# Designing a minibinder against a CFA20 domain

The target is a eukaryotic CFA20 domain-containing protein, and the sequence used here may be a single domain of it. The site consists mostly of β-strands and neighbouring loops. The 83-residue binder pairs one strand with target strands and rests three helices alongside.

Target sequence: MFKNTFQSGFLSVLYSIGSKPLQIWDKKVRNGHIKRITDNDIQSLVLEICGTNVSTTYITCPADPQKTLGIKLPFLVMIIKNMKKYFSFEVQVLDDKNVRRRFRASNYQSTTRVKPFICTMPMRLDDGWNQIQFNLADFTRRAYGTNYIETLKIAVSNANH

Starting binder: MRRRNRGLVVQIHFDDLYYLRRMARYLRRNDREFRRIFRRYEGALFRFLYYNFRDSRSRVRQIRLFVRFVRDLHRALYRRRRR

Predicted complex (target, then binder):
Amino acid sequence: MFKNTFQSGFLSVLYSIGSKPLQIWDKKVRNGHIKRITDNDIQSLVLEICGTNVSTTYITCPADPQKTLGIKLPFLVMIIKNMKKYFSFEVQVLDDKNVRRRFRASNYQSTTRVKPFICTMPMRLDDGWNQIQFNLADFTRRAYGTNYIETLKIAVSNANH
Amino acid sequence: MRRRNRGLVVQIHFDDLYYLRRMARYLRRNDREFRRIFRRYEGALFRFLYYNFRDSRSRVRQIRLFVRFVRDLHRALYRRRRR
């Protein structure tokens, strides 16, 4: 989606205040909701992702599963509020060996596990609002000994595994 | 009784390590509005992008400033598309 566009050093893929914050996302809602609400702490519209432990509500990007993002910028930043509930994030990247590698971070995992095509890792969330930063180039190098090329897909989920 | 999971997200974005230096590529289009926005928020952006605050009040304040920056940036990009 972004492969042939200018990437200015800052590229927003989800912006809750925008007119269509999920325009490039697919969503699956199971016994819950995804809606825009006002958060009084940061005085802003935010996106609420709500579900249950047995039914996962999630969003994935790009919306078309046959497409890829093509984002070359290596720092992925996510601003989320910890509601003392389960939260996970996954990004799929392409490395310089032409291998698709998945990085999954969650607040319910205690140790990093590296497998050939997926690396799962802890994500520390303090109470309240958090800024979470992922250096995808560093993750790829450290986990697989390869170089990051681009981000292909993103997923955000409110369930544990 | 079912347990509910709830998460709030305001922003997901990508950047590079040298975000402010990469600004020159974008400003090469001589856009005065973008330069003004980045100058206004420069100090807060550096602290926000590269430091992790443990104090909850400091985090909320920095996140509010970053959300305002993103709002101003998106408004400027929208006006540019309409030109």

Every structure and binding change here comes from a computational model judging predicted interfaces, and none is measured. Mutations always refer to the binder.

## The N-terminal loop and the surface around target Phe10

Binder Asn5, in the N-terminal loop, hydrogen-bonds to target Gly51, Asn53, Tyr86 and Asn158. What does N5H do to predicted affinity? It leaves it about the same. Histidine keeps the Gly51 backbone bond and trades the other bonds for one to target Asn160, plausibly an even exchange. The starting design stays.

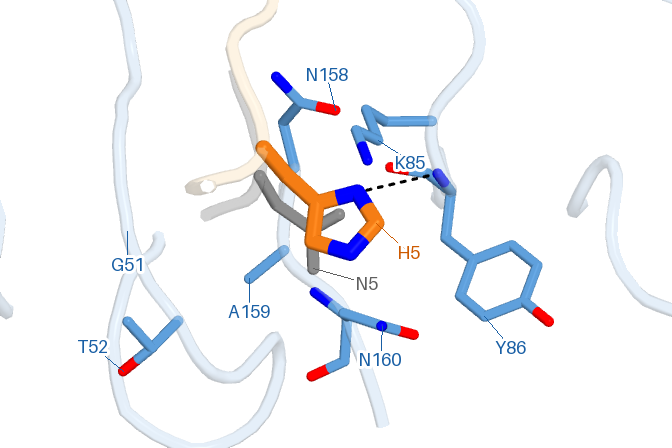
N5H near target Gly51, Lys85 and Asn160, with the old side chain gray, the new one orange and target residues blue. Throughout, dashed lines are the polar contacts of just the one model drawn; some don't hold up in repeat predictions, and the text doesn't count them.

Binder Asp15, on the strand, pairs through its backbone with target Phe75, while Leu73, in the third helix, touches target Phe10. Does D15V/L73Y make the binder less effective? No, it is predicted to be more effective, and both mutations are carried forward. Val15 keeps the pairing and joins Tyr73 against target Phe10. Valine favors strands and probably suits this aromatic surface better than a charge does, although either mutation could be responsible.

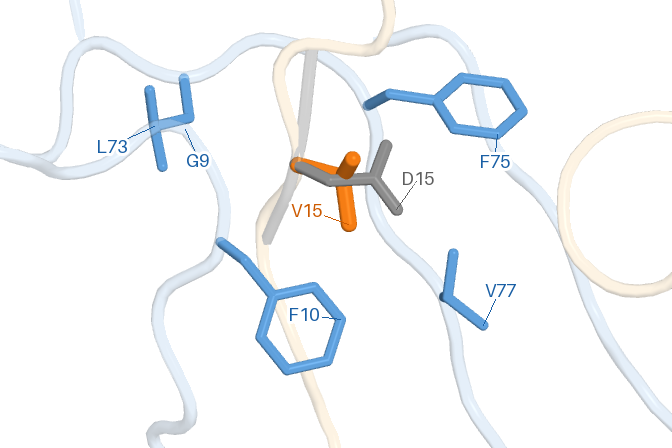
D15V with target Phe10, Phe75 and Val77.

Binder Met23, in the first helix, rests on target Phe6. Does M23Q impair binding? No, predicted binding improves, and this becomes the best design so far. Glutamine lies against target Ser8 and hydrogen-bonds to the backbone of Gly9. Its amide likely satisfies a polar group in this loop that methionine could not.

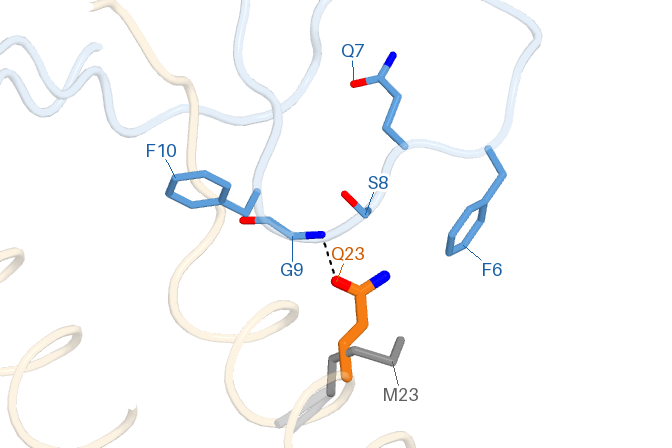
M23Q beside target Phe6, Ser8 and Gly9.

## The middle of the strand and the flanking helices

Binder Phe14, on the strand, nestles among target Val13, Ile71, Leu73, Leu76, Thr151 and Ile154, and Phe69, in the third helix, touches target Phe10. How does F14Q/F69I affect predicted affinity? It falls sharply against the best design so far. Gln14 hydrogen-bonds to target Leu73 and Thr151 but loses Val13 and Ile154, and Ile69 makes no lasting contact. A polar amide probably fits this greasy pocket poorly, though the second lost ring may also matter.

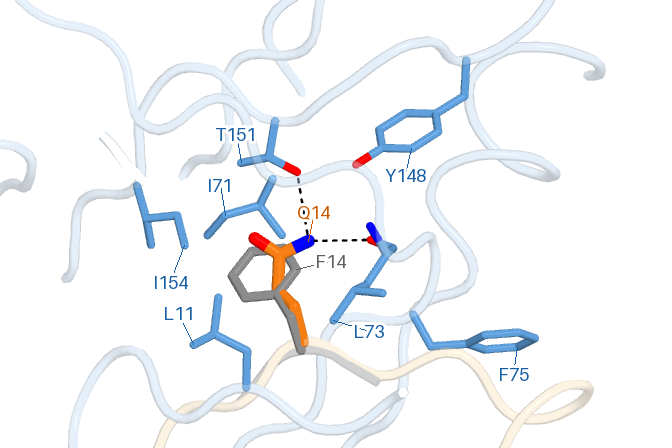
F14Q among target Ile71, Leu73, Thr151 and Ile154.

On the strand, binder Ile12 contacts target Val13, Leu14, Trp25 and Met78, while the backbone of loop residue Phe53 bonds to target Gln131. Is I12M/F53L a less effective binder? Yes, according to the prediction. Met12 reaches target Phe89 and Val156 but stops packing against Val13, and Leu53 only grazes Gln131. The loss of a strand-favoring branched side chain or of the loop's bond could outweigh the extra reach.

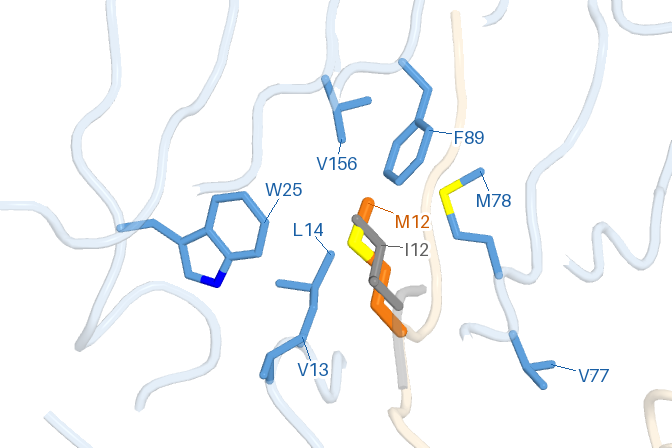
I12M with target Val13, Trp25, Met78 and Phe89.

Binder Leu49, in the second helix, leans on target Val77. Does L49M impair binding? Yes, modelled binding is weaker. Methionine touches the same residue, so the contacts offer no explanation.

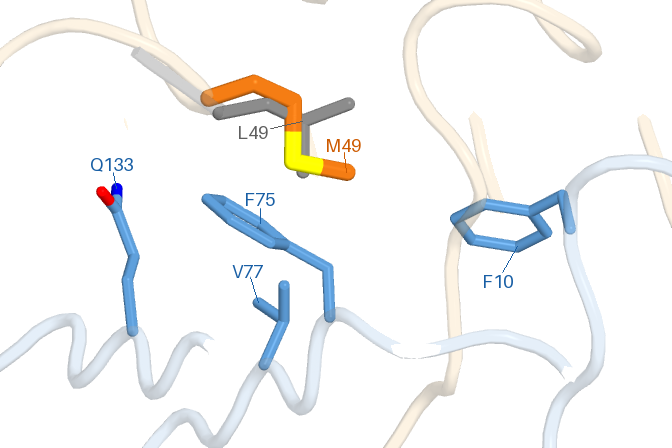
L49M near target Val77 and Gln133.

Binder Phe14 sits in its hydrophobic pocket, and Ile63, in the third helix, covers target Ile42, Ile79 and Trp129. What does F14M/I63R do to affinity? It is predicted to reduce it. Met14 misses target Val13 and Ile154, while Arg63 bonds to the Trp129 backbone but leaves both isoleucines. Thinner hydrophobic packing at either position is a likely cause.

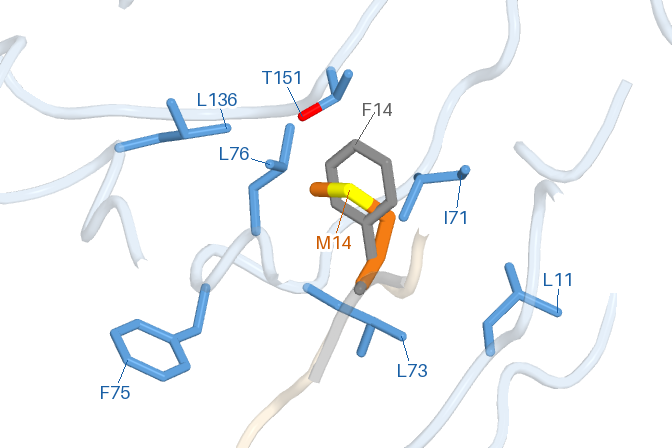
F14M among target Ile71, Leu73, Leu76 and Thr151.

Binder Ile12 lies against target Val13, Leu14, Trp25 and Met78, and Leu20, in the first helix, against target Gly9 and Phe10. Does I12W/L20N make the binder less effective? Yes, computed binding declines. Trp12 reaches target Phe89, Ile154 and Val156 but loses both packing and backbone pairing with Val13, and Asn20 has no stable partner. The bulky ring may disturb the strand, though the loss of Leu20 could explain the result too.

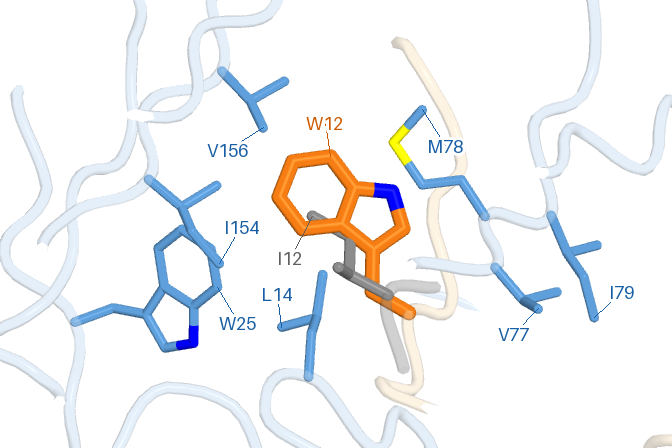
I12W with target Leu14, Trp25, Met78 and Val156.

Binder Val70, in the third helix, meets target Phe10 and Tyr15. Does V70R harm binding? Yes, the prediction is worse. Arginine keeps both contacts and bonds to target Ser12, but binder His74 loses its hold on Ser12 and Tyr15. The long side chain seems to gain its bond at a neighbor's expense.

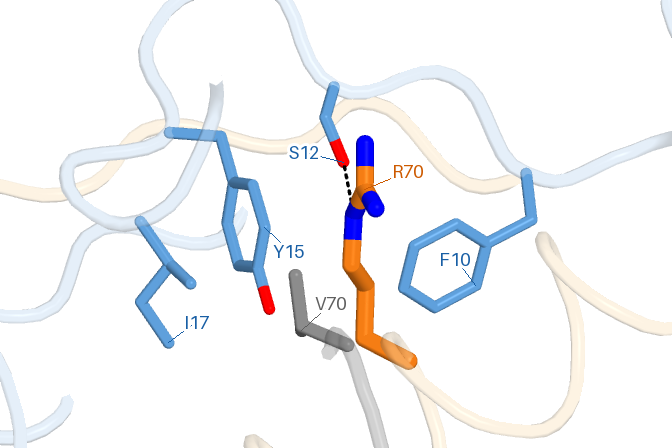
V70R beside target Phe10, Ser12 and Tyr15.

Also in the third helix, binder Arg59 forms a salt bridge with target Asp126 and bonds to the Trp129 backbone, while Phe69 touches target Phe10. What happens to predicted affinity with R59E/F69L? It drops steeply, and the mutant cannot be placed reliably on the target. Repulsion between Glu59 and target Asp126 is a reasonable guess, but there are no dependable contacts to check, and Phe69 is gone too.

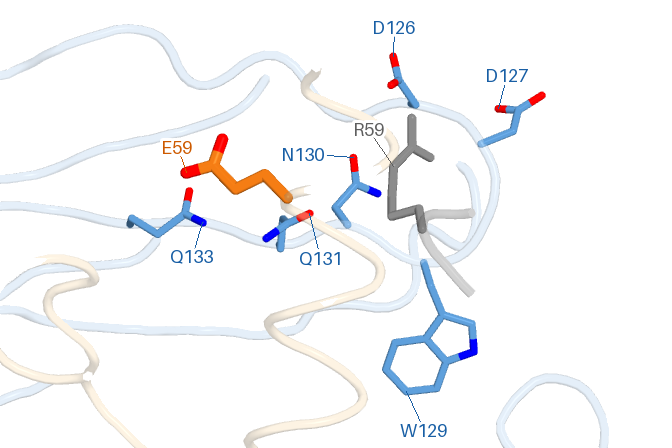
R59E, laid onto the earlier design's pose, near target Asp126 and Trp129.

## The start of the strand and its leading loop

Binder Arg6, in the loop, contacts target Met83 and Lys85, while Leu8, on the strand, packs against target Ile80, Phe87 and Asn158. Is R6M/L8T less effective? No, it is predicted to be about equally effective, and it is not kept. Met6 only brushes the target, but Thr8 retains Ile80, Phe87 and the backbone pairing with target Ile49, which may be enough.

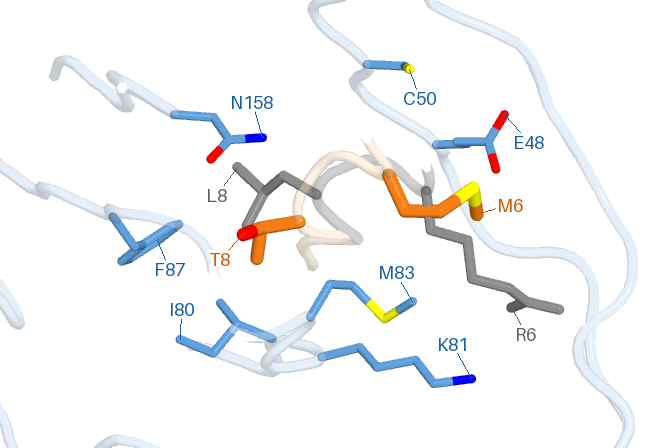
R6M and L8T near target Ile80, Met83 and Phe87.

Next to binder Leu8, with those same contacts, Val9 touches target Val46, Glu48 and Trp129. Does L8T/V9Y impair binding? No, predicted binding improves, making this the best design so far. Thr8 hydrogen-bonds to target Asn158, and Tyr9 extends its packing to target Ile37, Asp39, Lys81 and Met83. Tyrosine's ring and hydroxyl likely suit this mix of greasy and charged residues. The previous mutant also had L8T without a gain, which points toward Tyr9, although V9Y is never tested alone.

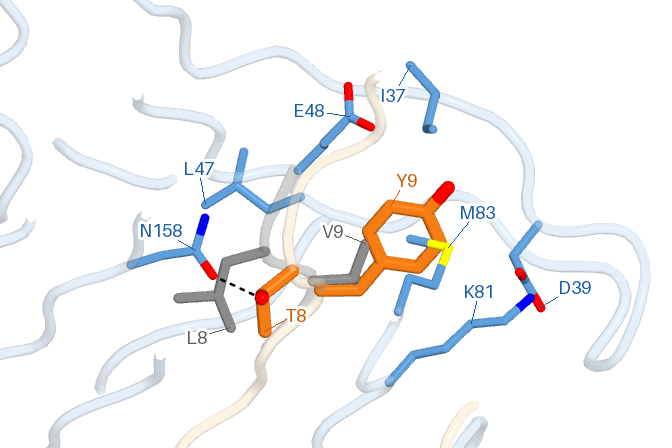
L8T and V9Y with target Ile37, Asp39, Lys81 and Asn158.

Further along the strand, binder Gln11 rests against target Tyr15 and Ile79. What does Q11M do to affinity? The model predicts a reduction. Methionine keeps the backbone pairing with Ile79 but packs against target Trp129 instead. Losing side-chain contact with the original pair probably costs more than this gains.

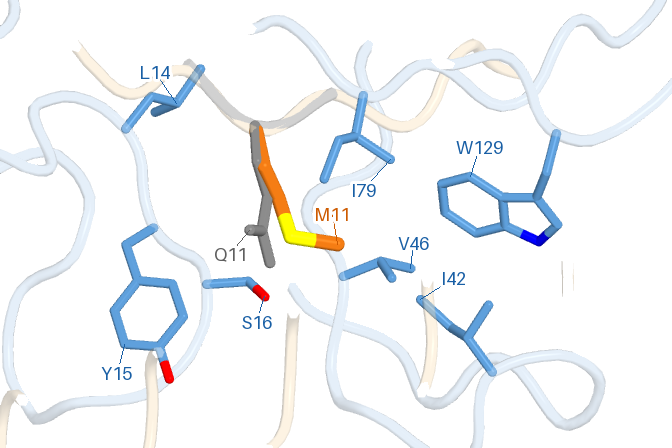
Q11M among target Tyr15, Ile79 and Trp129.

Binder Asn5 now hydrogen-bonds to target Lys85, whereas Phe34, in the second helix, has no regular partner on the target. Does N5G/F34L make the binder less effective? Yes, it is expected to bind more weakly. Gly5 hardly reaches target Cys50 and Lys85, Leu34 stays out of contact, and binder Arg54 comes close to the like-charged target Arg124. A looser loop or altered packing within the binder could be the cause.

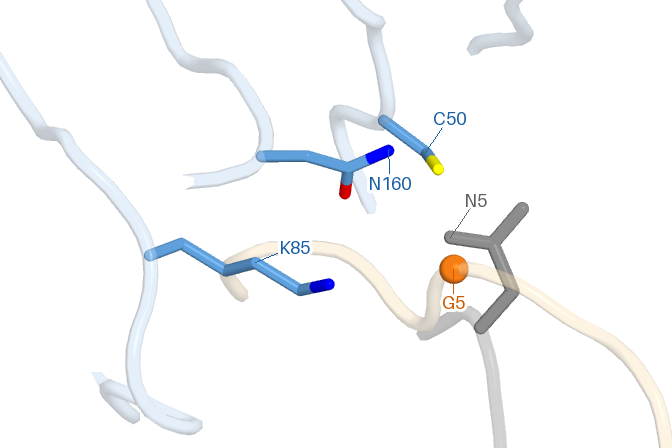
N5G near target Cys50, Lys85 and Asn160.

## Where the strand meets the first helix

Binder Leu17, at the start of the first helix, touches target Phe75. Does L17P impair binding? No, predicted binding is essentially intact, and the best design so far stays. Proline keeps the contact, and its ring is probably tolerated because a helix's first turn does not need the backbone NH that proline lacks.

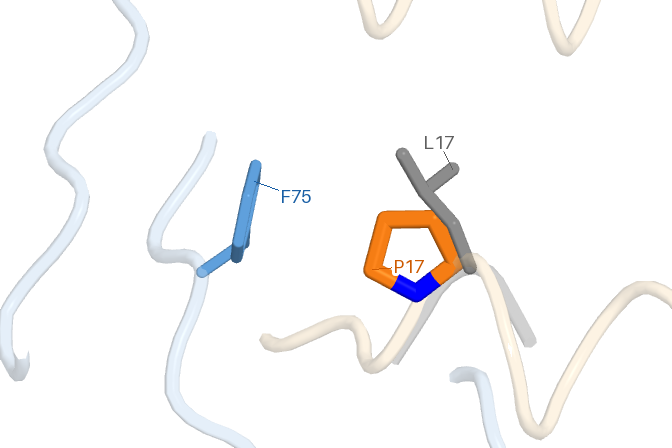
L17P beside target Phe75.

Back on the strand, binder Gln11 contacts target Tyr15 and Ile79, and Phe14 occupies the pocket running from target Val13 to Ile154. What does Q11E/F14A do to predicted affinity? It reduces it greatly. Glu11 gains hydrogen bonds to target Ser16, but Ala14 packs only against target Ile71 and Leu73. An underfilled pocket is the likely problem, consistent with the other Phe14 replacements, though each comes with a second mutation.

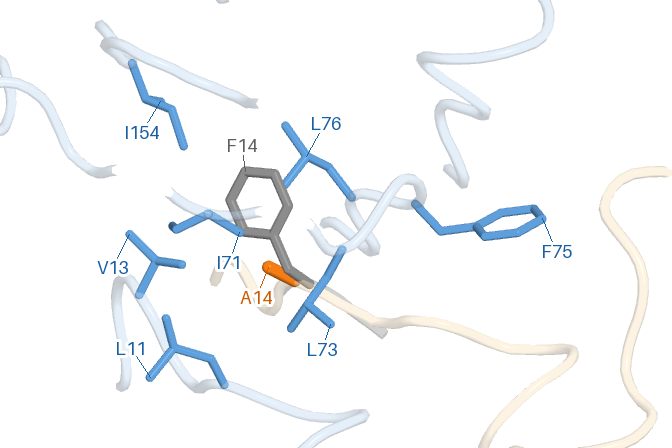
F14A among target Val13, Ile71, Leu73 and Ile154.

## What the target asks of a binder

The best design overall carries L8T/V9Y/D15V/M23Q/L73Y. It is predicted to bind far better than the starting design, with a confidently modelled interface.

Final binder: MRRRNRGTYVQIHFVDLYYLRRQARYLRRNDREFRRIFRRYEGALFRFLYYNFRDSRSRVRQIRLFVRFVRDYHRALYRRRRR

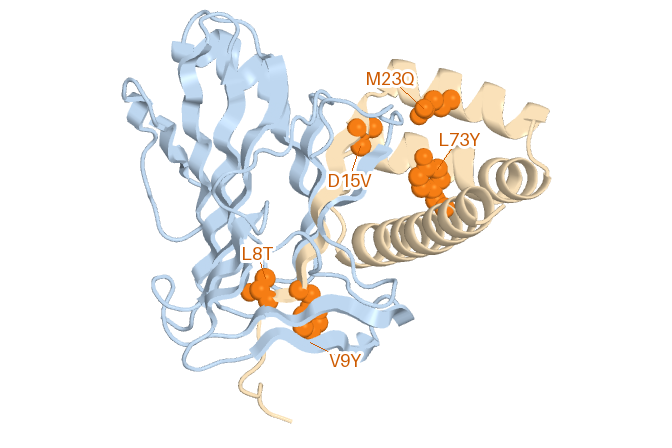
The final complex, with the target pale blue, the binder pale orange and side chains that differ from the start as orange spheres.

The predictions favor a binder strand spanning positions 8 to 16 that pairs with the target's backbone. Along it, they favor tyrosine at 9 for the mixed surface near target Lys81, glutamine at 11, branched isoleucine at 12, phenylalanine filling the hydrophobic pocket at 14, and valine at 15. Threonine is accommodated at 8.

In the binder's helices, they favor an amide at 23 for the target's Gly9 backbone and a positive charge at 59 facing target Asp126. Leu49 and Ile63 supply hydrophobic packing, as do Leu20, Phe69, Val70 and Tyr73 around target Phe10. Many of these preferences rest on paired mutations and remain tentative.

Histidine at binder position 5 and proline at 17 appear tolerated. The predictions argue against shrinking Phe14 or making it polar, enlarging Ile12, reversing the charge at 59, and buying a hydrogen bond by giving up existing packing.